The chemical problem at this site on a Sesamum endonuclease/exonuclease/phosphatase was to satisfy the backbone hydrogen-bonding groups of exposed β-strands while covering the aromatic and aliphatic side chains around them. All structures here were predicted, and each mutation's effect on binding was inferred from the score of the modelled interface, with nothing measured.

Target sequence: MNAAFWNVRGLNRRDHQVAVKELVNEFRLNFLGLLETRVSAVNVLRVQTFLPRWSWFTDYDMPGNRIWIAWDDDLLDVDVLNLDVQFIHCRISIRCAHLSVLATVVYGANDTVSRRGYGRV

Starting 71-residue minibinder: DSAYIARIKGGSGRVTFEQKDDSLTVTIEDENGNPKKITVSSDDTKVKKIELKSSDGETLYVEIPKVKIKQ

Modelled complex:
Amino acid sequence: MNAAFWNVRGLNRRDHQVAVKELVNEFRLNFLGLLETRVSAVNVLRVQTFLPRWSWFTDYDMPGNRIWIAWDDDLLDVDVLNLDVQFIHCRISIRCAHLSVLATVVYGANDTVSRRGYGRV
Amino acid sequence: DSAYIARIKGGSGRVTFEQKDDSLTVTIEDENGNPKKITVSSDDTKVKKIELKSSDGETLYVEIPKVKIKQ
């Protein structure tokens, strides 16, 4: 599994979308954790077309809409198990292998209490 | 302004990716819940890696190569 994590600080801009697509191609990525995407609900589907064969999960039910995850659905099966304002917790399974990872993608706040909150497993 | 590539290979396990400012902290846990952690920042010059062996010899392996930072 090849993943990238990036605080994109705006995904509406085409130059940021191109940068993500170039990372995907250069590093043969199959999973993305993107932070601070700042895409309104009206624009979500249009913005996601830059990776048209990928699946997405967006945290619009959470205040701030801070975390998007995306994956190549041909290679990975991703099941979102839990989420919060600062994290998405999912199971990632590689379709052609007996490999499964429990992954948590966290947006780190400048708040010591929040760091302690997700350090409990 | 930093993107971090994580290559995850081998067996099953639990992994946490925390991004804060311009660093990525990766935590992995073995089947017994024992944690290992690394932090990679944009000023790191070399590949960082972390691994755990399971009891049956499979390895959960995470490698974080330094990558081109979007400028």
């Amino acid at each position: 599994m090849n993943a990238a994590f990036w605080n994109v600080r705006g995904l509406n801009r085409r130059d940021h979308q191109v940068a993500v697509k170039e990372l995907v191609n250069e590093f043969r990525l199959n999973f993305l954790g993107l932070l601070e995407t700042r895409v309104s609900a009206v624009n979500v589907l249009r913005v996601q077309t830059f990776l048209p064969r990928w699946s997405w999960f967006t945290d619009y039910d959470m205040p701030g809409n801070r975390i998007w995850i995306a994956w190549d659905d041909d290679l990975l099966d991703v099941d979102v198990l839990n989420l919060d304002v600062q994290f998405i917790h999912c199971r990632i399974s590689i379709r052609c292998a007996h490999l499964s990872v429990l992954a948590t993608v966290v947006y780190g706040a400048n708040d010591t209490v929040s760091r302690r909150g997700y350090g409990r497993v | 302004d930093s993107a971090y590539i994580a290559r995850i290979k081998g067996g099953s396990g639990r992994v946490t990716f925390e991004q804060k400012d311009d660093s990525l902290t990766v935590t992995i846990e073995d089947e017994n819940g024992n944690p290992k952690k690394i932090t990679v920042s944009s000023d790191d010059t070399k590949v960082k890696k972390i691994e755990l062996k399971s009891s049956d010899g499979e390895t959960l392996y995470v490698e974080i190569p330094k990558v081109k930072i979007k400028q």

In the starting model, the binder's first strand paired with the target's backbone at Met1, Ala3 and Phe5, and its second strand paired with the target from Leu102 to Gly108. Each design was made from, and compared with, the parent sequence, meaning the best one found up to that point.

K20G removed the side chain of binder Lys20, a second-strand residue that lay against target Gly108 and near the like charge of target Arg115. The design scored level with the parent sequence and was not kept. Glycine only grazed Gly108, and binder Gln19 gained contact with target Phe5. Any relief of repulsion may have been offset by lost packing.

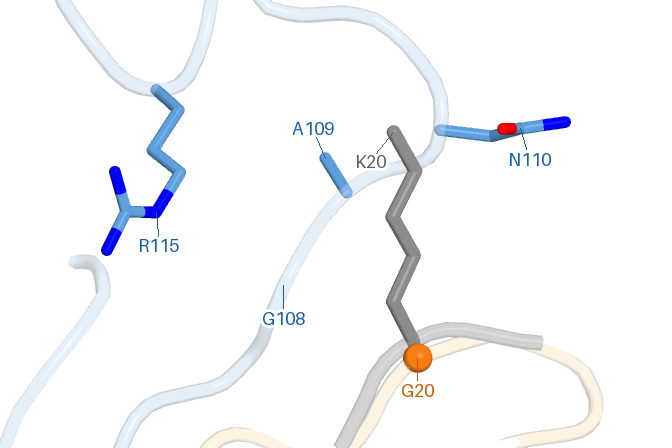
K20G is shown with target Gly108, Asn110 and Arg115, with the old side chain in gray, the new residue in orange and the target residues in blue. Throughout, dashed lines are the polar contacts of just the one model drawn; only those that persist from model to model count as bonds in the text.

G11A added a methyl group to a binder loop, where Gly11 had brushed target Leu99 and Val101. The score was essentially unchanged, so glycine stayed. Alanine made similarly faint contact with target Leu99 and Ser100, and probably buried too little surface to matter.

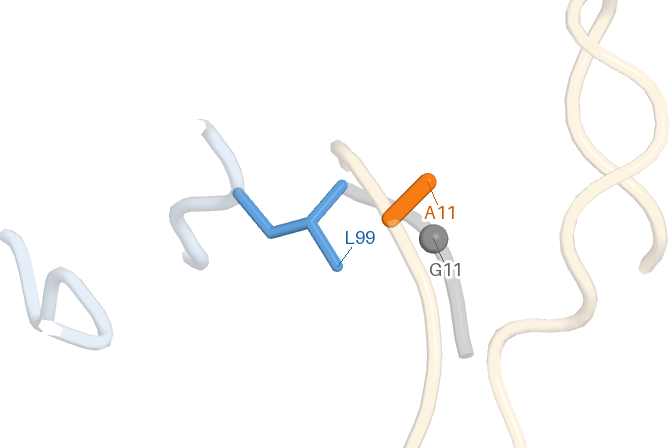
G11A is shown beside target Leu99.

Y4V placed a small, branched side chain in the binder's first strand, where Tyr4 shared backbone hydrogen bonding with target Phe5. This design was inferior by the score and was dropped. Valine preserved the pairing and binder Ile5 reached target Leu23, but binder Val15 and Gln19 lost their packing against target Ala103 and Trp6, respectively. Since valine generally suits strands, the loss suggested that tyrosine's bulk had helped to seat the neighbouring interface.

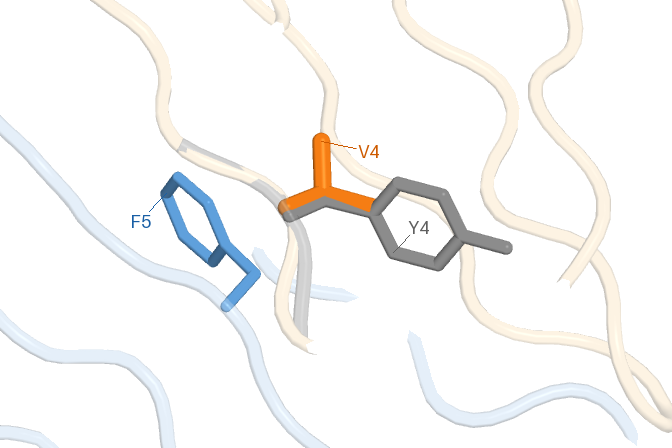
Y4V is shown next to target Phe5.

D1N and L24F were made together. Binder Asp1, at the N-terminus, had only skimmed target Trp6 and Arg9, while Leu24 in the third strand rested on target Phe5. The pair scored about the same as the parent sequence and was set aside. Asn1 hydrogen-bonded to target Trp6 and the backbone of Asn7, Phe24 still met Phe5, and binder Asp21 formed a salt bridge with Arg9. Polar contacts must compete with water, which may explain why these added so little.

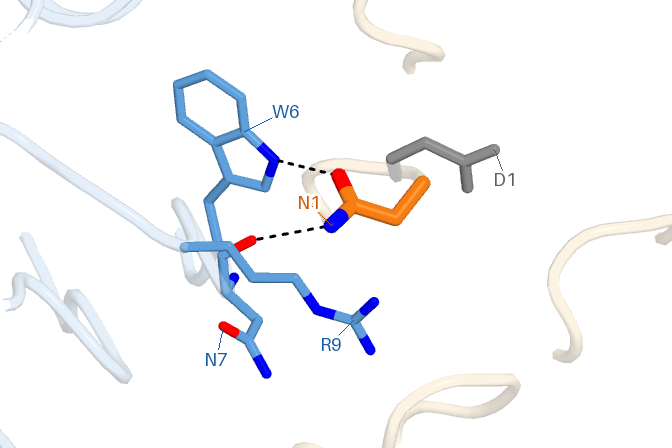
D1N is shown with target Trp6, Asn7 and Arg9.

S12T altered a binder loop serine that hydrogen-bonded to the backbone of target Ser100. The two sequences were comparable by the score, and serine remained. Threonine lost the bond and had only glancing contact with target His98, Leu99 and Ser100, so that bond appeared to contribute little.

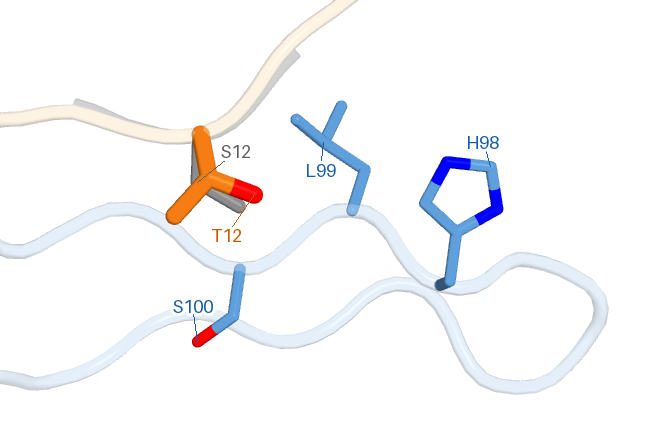
S12T is shown with target His98, Leu99 and Ser100.

K20R enlarged the positive side chain of binder Lys20, which touched target Gly108 near Arg115. The design scored neither clearly above nor below the parent sequence, which was retained. Arginine also lay against Gly108, and binder Asp21 again paired with target Arg9. As with glycine, the side chain at position 20 seemed to matter little.

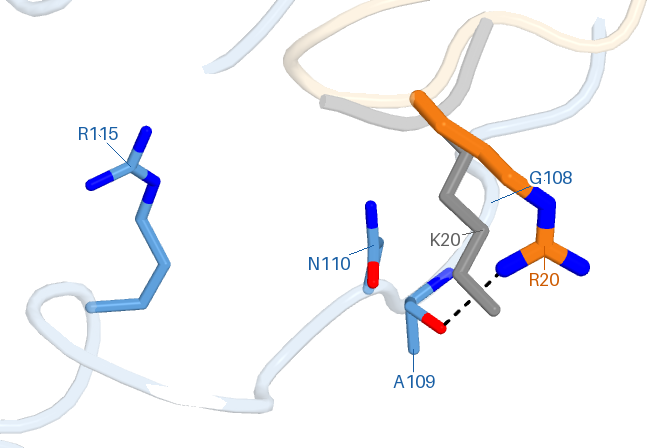
K20R is shown with target Gly108, Asn110 and Arg115.

K66P put proline into the binder's sixth strand, where Lys66 had no persistent contact with the target. It scored above the parent sequence and replaced it. Proline made no lasting target contact either, but binder Asp1 now packed against target Asn7 and hydrogen-bonded through its backbone to target Trp6. Proline restricts the backbone and may have adjusted the binder's fold, though the local contacts did not explain the gain.

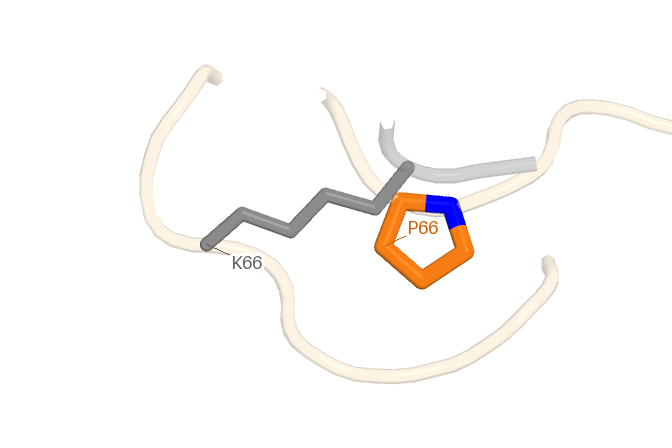
K66P is shown with no target residue near enough to draw.

K20H was made on this new parent sequence, in which binder Lys20 touched target Gly108 and Asn110. The score hardly moved, and lysine was kept. Histidine packed against Gly108 and hydrogen-bonded to its backbone, while binder Asp21 and Lys70 gained contacts with target Arg9 and Trp6. However, binder Glu18, Gln19 and Ile69 lost contacts with target Gly108, Asn7 and Leu23, respectively, so the changes may have cancelled.

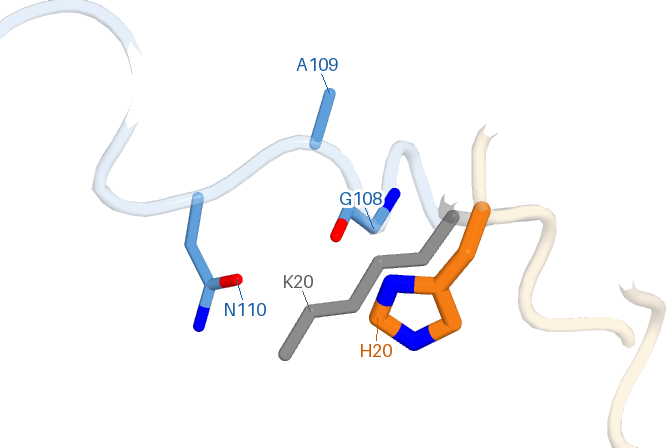
K20H is shown with target Gly108, Ala109 and Asn110.

A3L and Q71R changed binder residues that both leaned on target Trp6, Ala3 from the first strand and Gln71 from the C-terminus. The design scored below the parent sequence and was discarded. Leu3 touched target Trp6 and Leu23, whereas Arg71 had no stable partner. Binder Ser2 gained backbone pairing with target Asn7, but binder Asp1 lost its interactions with Trp6, Asn7 and Arg9. Leucine's bulk may have displaced the N-terminus, although its effect could not be separated from that of arginine.

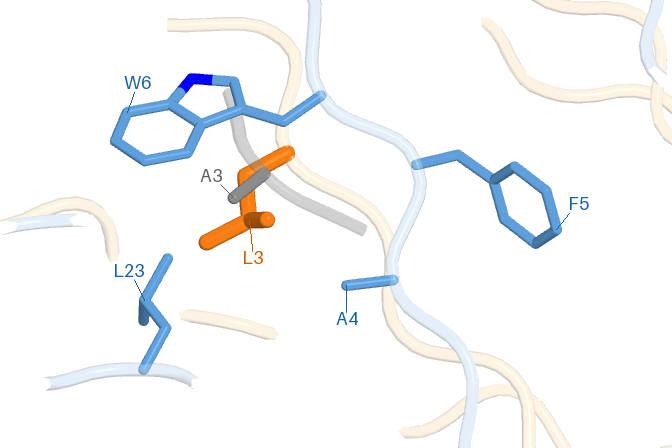
A3L is shown with target Ala4, Phe5, Trp6 and Leu23.

R14K exchanged one positive side chain for another in the second strand, where binder Arg14 lay across target Leu102. It was on a par with the parent sequence by the score, and the parent stood. Lysine kept the contact, probably because either residue can offer leucine a hydrocarbon stem.

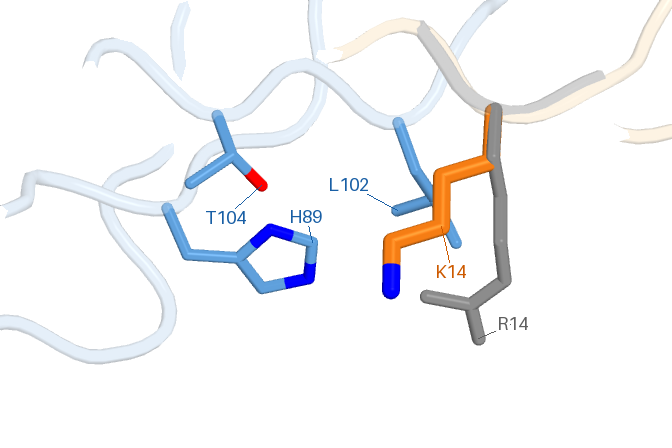
R14K is shown with target His89, Leu102 and Thr104.

E31D shortened binder Glu31, a loop residue with no regular target contact. The score was much the same, and the mutation was not adopted. Aspartate likewise found no partner, consistent with a conservative change away from the interface.

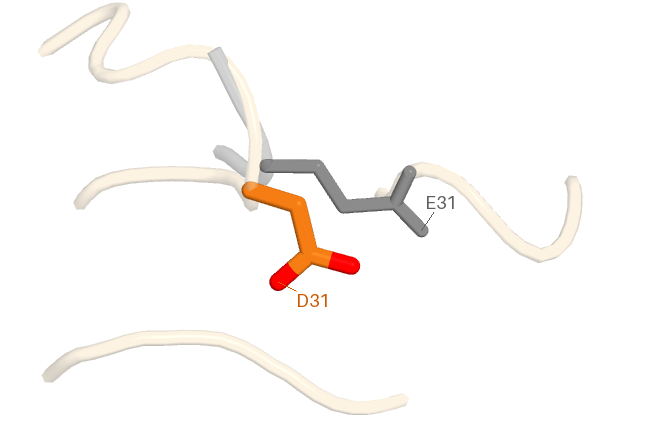
E31D is shown with no target residue in drawing range.

I5M and D21S came together. Binder Ile5 nestled against target Ala4, Phe27 and Leu29, and binder Asp21, in a loop, hydrogen-bonded to target Asn110. This design roughly tied with the parent sequence and went no further. Methionine kept only the Phe27 contact, serine had no consistent partner, and binder Gln19 lost its bond to the backbone of target Asn7. The contacts did not explain why these losses were tolerated.

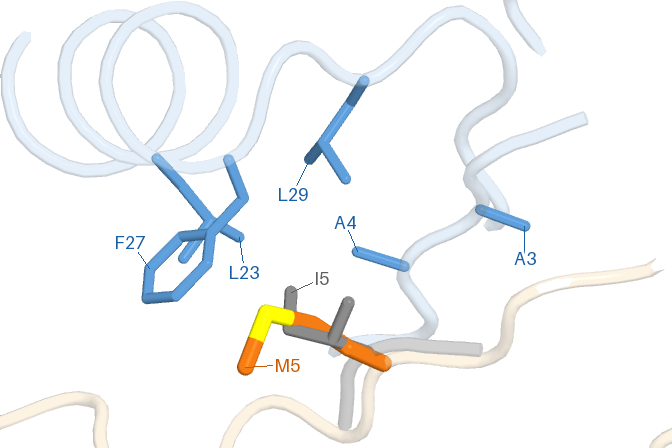
I5M is shown with target Ala4, Leu23, Phe27 and Leu29.

F17R put a charged side chain in the middle of the second strand, where binder Phe17 packed against target Phe5 and paired with the backbones of target Thr104 and Val106. The design was far inferior by the score and was rejected. No reliable binding arrangement was predicted, so no new contacts could be assigned. The likely cause was the loss of aromatic packing, together with the cost of placing a charge on a nonpolar surface.

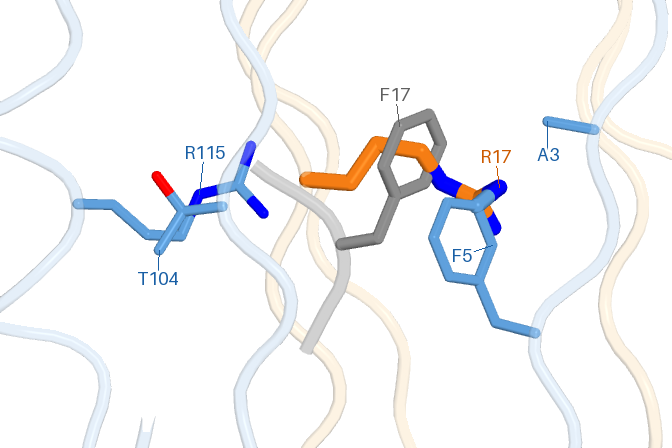
F17R is shown with target Ala3, Phe5, Thr104 and Arg115.

R7A trimmed binder Arg7, a first-strand residue in light contact with target Met1, Asn2 and Phe27. The score did not distinguish it from the parent sequence, so arginine stayed. Alanine still brushed Met1 and Asn2, suggesting that the long side chain had added little.

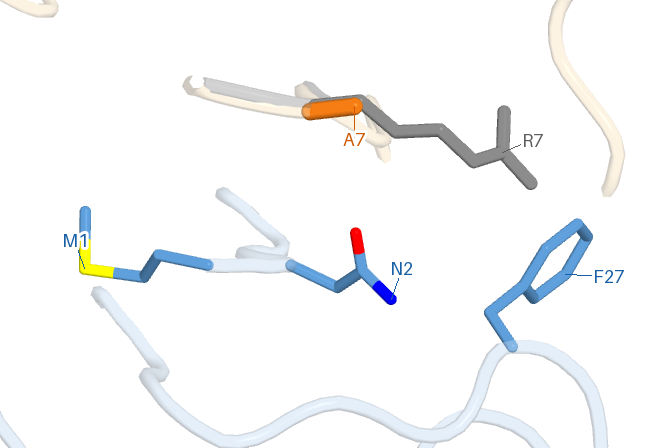
R7A is shown with target Met1, Asn2 and Phe27.

Q19E turned an amide into a carboxylate in the second strand. Binder Gln19 had hydrogen-bonded to the backbones of target Trp6 and Asn7, packed against Trp6 and Leu35, and paired with Val106 and Gly108. The design was superior by the score and became the parent sequence. Glu19 kept the strand pairing and the Leu35 contact, and now packed against and hydrogen-bonded to Asn7. Binder Asp22 gained a salt bridge with target Arg9, while binder Asp1 left Asn7 and bonded to Trp6 through its side chain instead of its backbone. The gain may have come from this wider rearrangement.

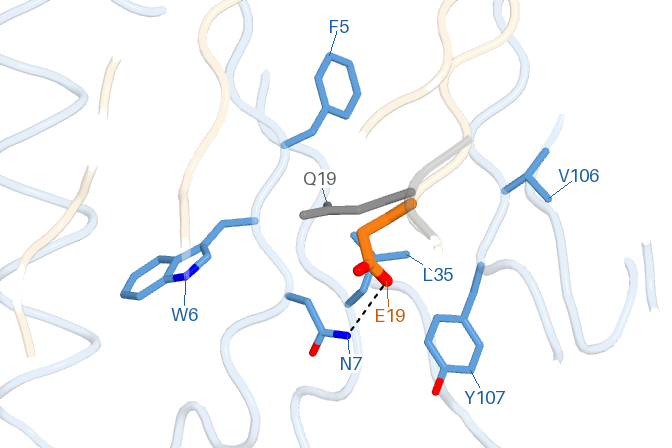
Q19E is shown with target Trp6, Asn7, Leu35 and Val106.

Q71N shortened the binder's C-terminal Gln71, which in this parent sequence no longer had a steady hold on the target. It scored about level and was not retained. Asparagine was equally unengaged, which probably accounted for the result.

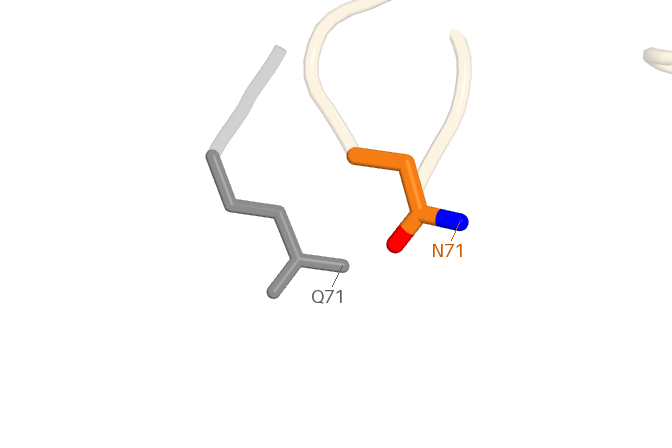
Q71N is shown with the old binder laid onto the new pose and no target residue near enough to draw.

E19N was combined with T59I. Binder Glu19 contacted target Asn7 and Leu35 alongside its strand pairing, whereas Thr59 in the sixth strand had no stable target partner. The design was equivalent by the score, and neither mutation was carried forward. Asn19 kept the pairing and packed against target Phe5 and Leu35, while Ile59 stayed off the interface. The binder's Asp22 salt bridge disappeared, and Asp1 returned to its earlier contacts. Unless T59I compensated, neither that bridge nor a negative charge at position 19 appeared essential.

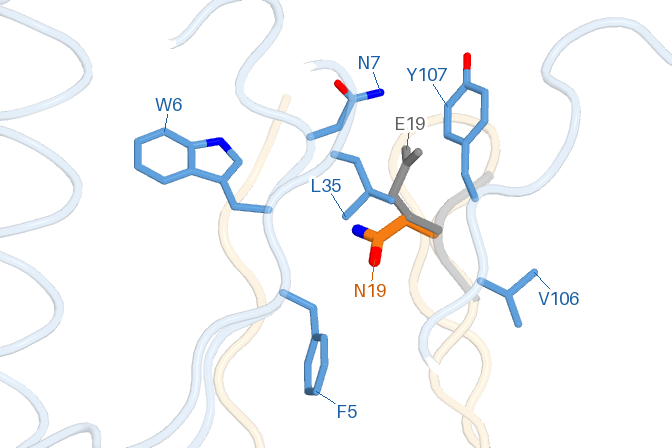
E19N is shown with target Phe5, Asn7, Leu35 and Val106.

R14K was paired with P65K. Binder Arg14 rested on target Leu102, and Pro65 in the sixth strand had no lasting target contact. The design scored above the parent sequence, and both mutations were kept. Lys14 maintained the Leu102 contact, Lys65 reached target Phe27, and binder Ile5 lost contact with target Leu29. Because R14K alone had been neutral on an earlier parent, P65K was the likelier contributor, perhaps by laying its hydrocarbon stem on the aromatic ring or by freeing the backbone beside binder Pro66.

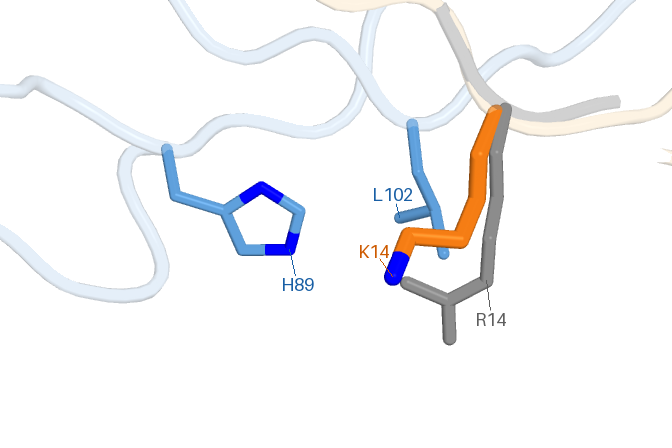
R14K is shown with target His89 and Leu102.

That design, carrying R14K, Q19E, P65K and K66P, was the best overall. It scored far above the starting minibinder, and its interface was predicted with confidence.

Final sequence: DSAYIARIKGGSGKVTFEEKDDSLTVTIEDENGNPKKITVSSDDTKVKKIELKSSDGETLYVEIKPVKIKQ

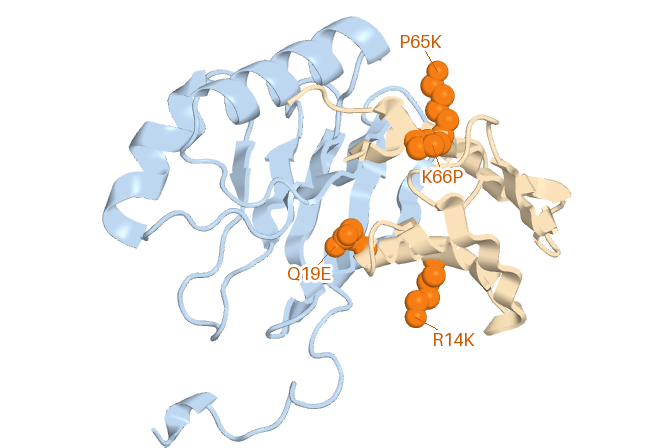
The whole final complex is shown with the target in pale blue, the binder in pale orange and the side chains that differ from the start as orange spheres.

The predictions favored a binder that paired with both target strands, using the backbones of positions 4, 6 and 8 along target Met1 to Phe5, and those of 13, 15, 17 and 19 along target Leu102 to Gly108. Nonpolar packing accompanied this framework: binder Phe17 and a large hydrophobic residue at 24 covered target Phe5, while binder Ile5, Val67 and Lys65 met target Phe27. The preferred sequence also had tyrosine at 4, a small alanine at 3 against target Trp6, proline at 66, and glutamate at 19 beside target Asn7 and Leu35, with asparagine a possible alternative. Either lysine or arginine served at 14, and binder positions 7, 11, 12, 20 and 31 tolerated the mutations tried.

The predictions argued most strongly against replacing the aromatic ring at binder position 17 with a charged side chain such as arginine. They also disfavored valine at 4, and leucine at 3 together with arginine at 71. Extra hydrogen bonds and salt bridges at the edge of the site were not, on their own, a dependable route to stronger predicted binding.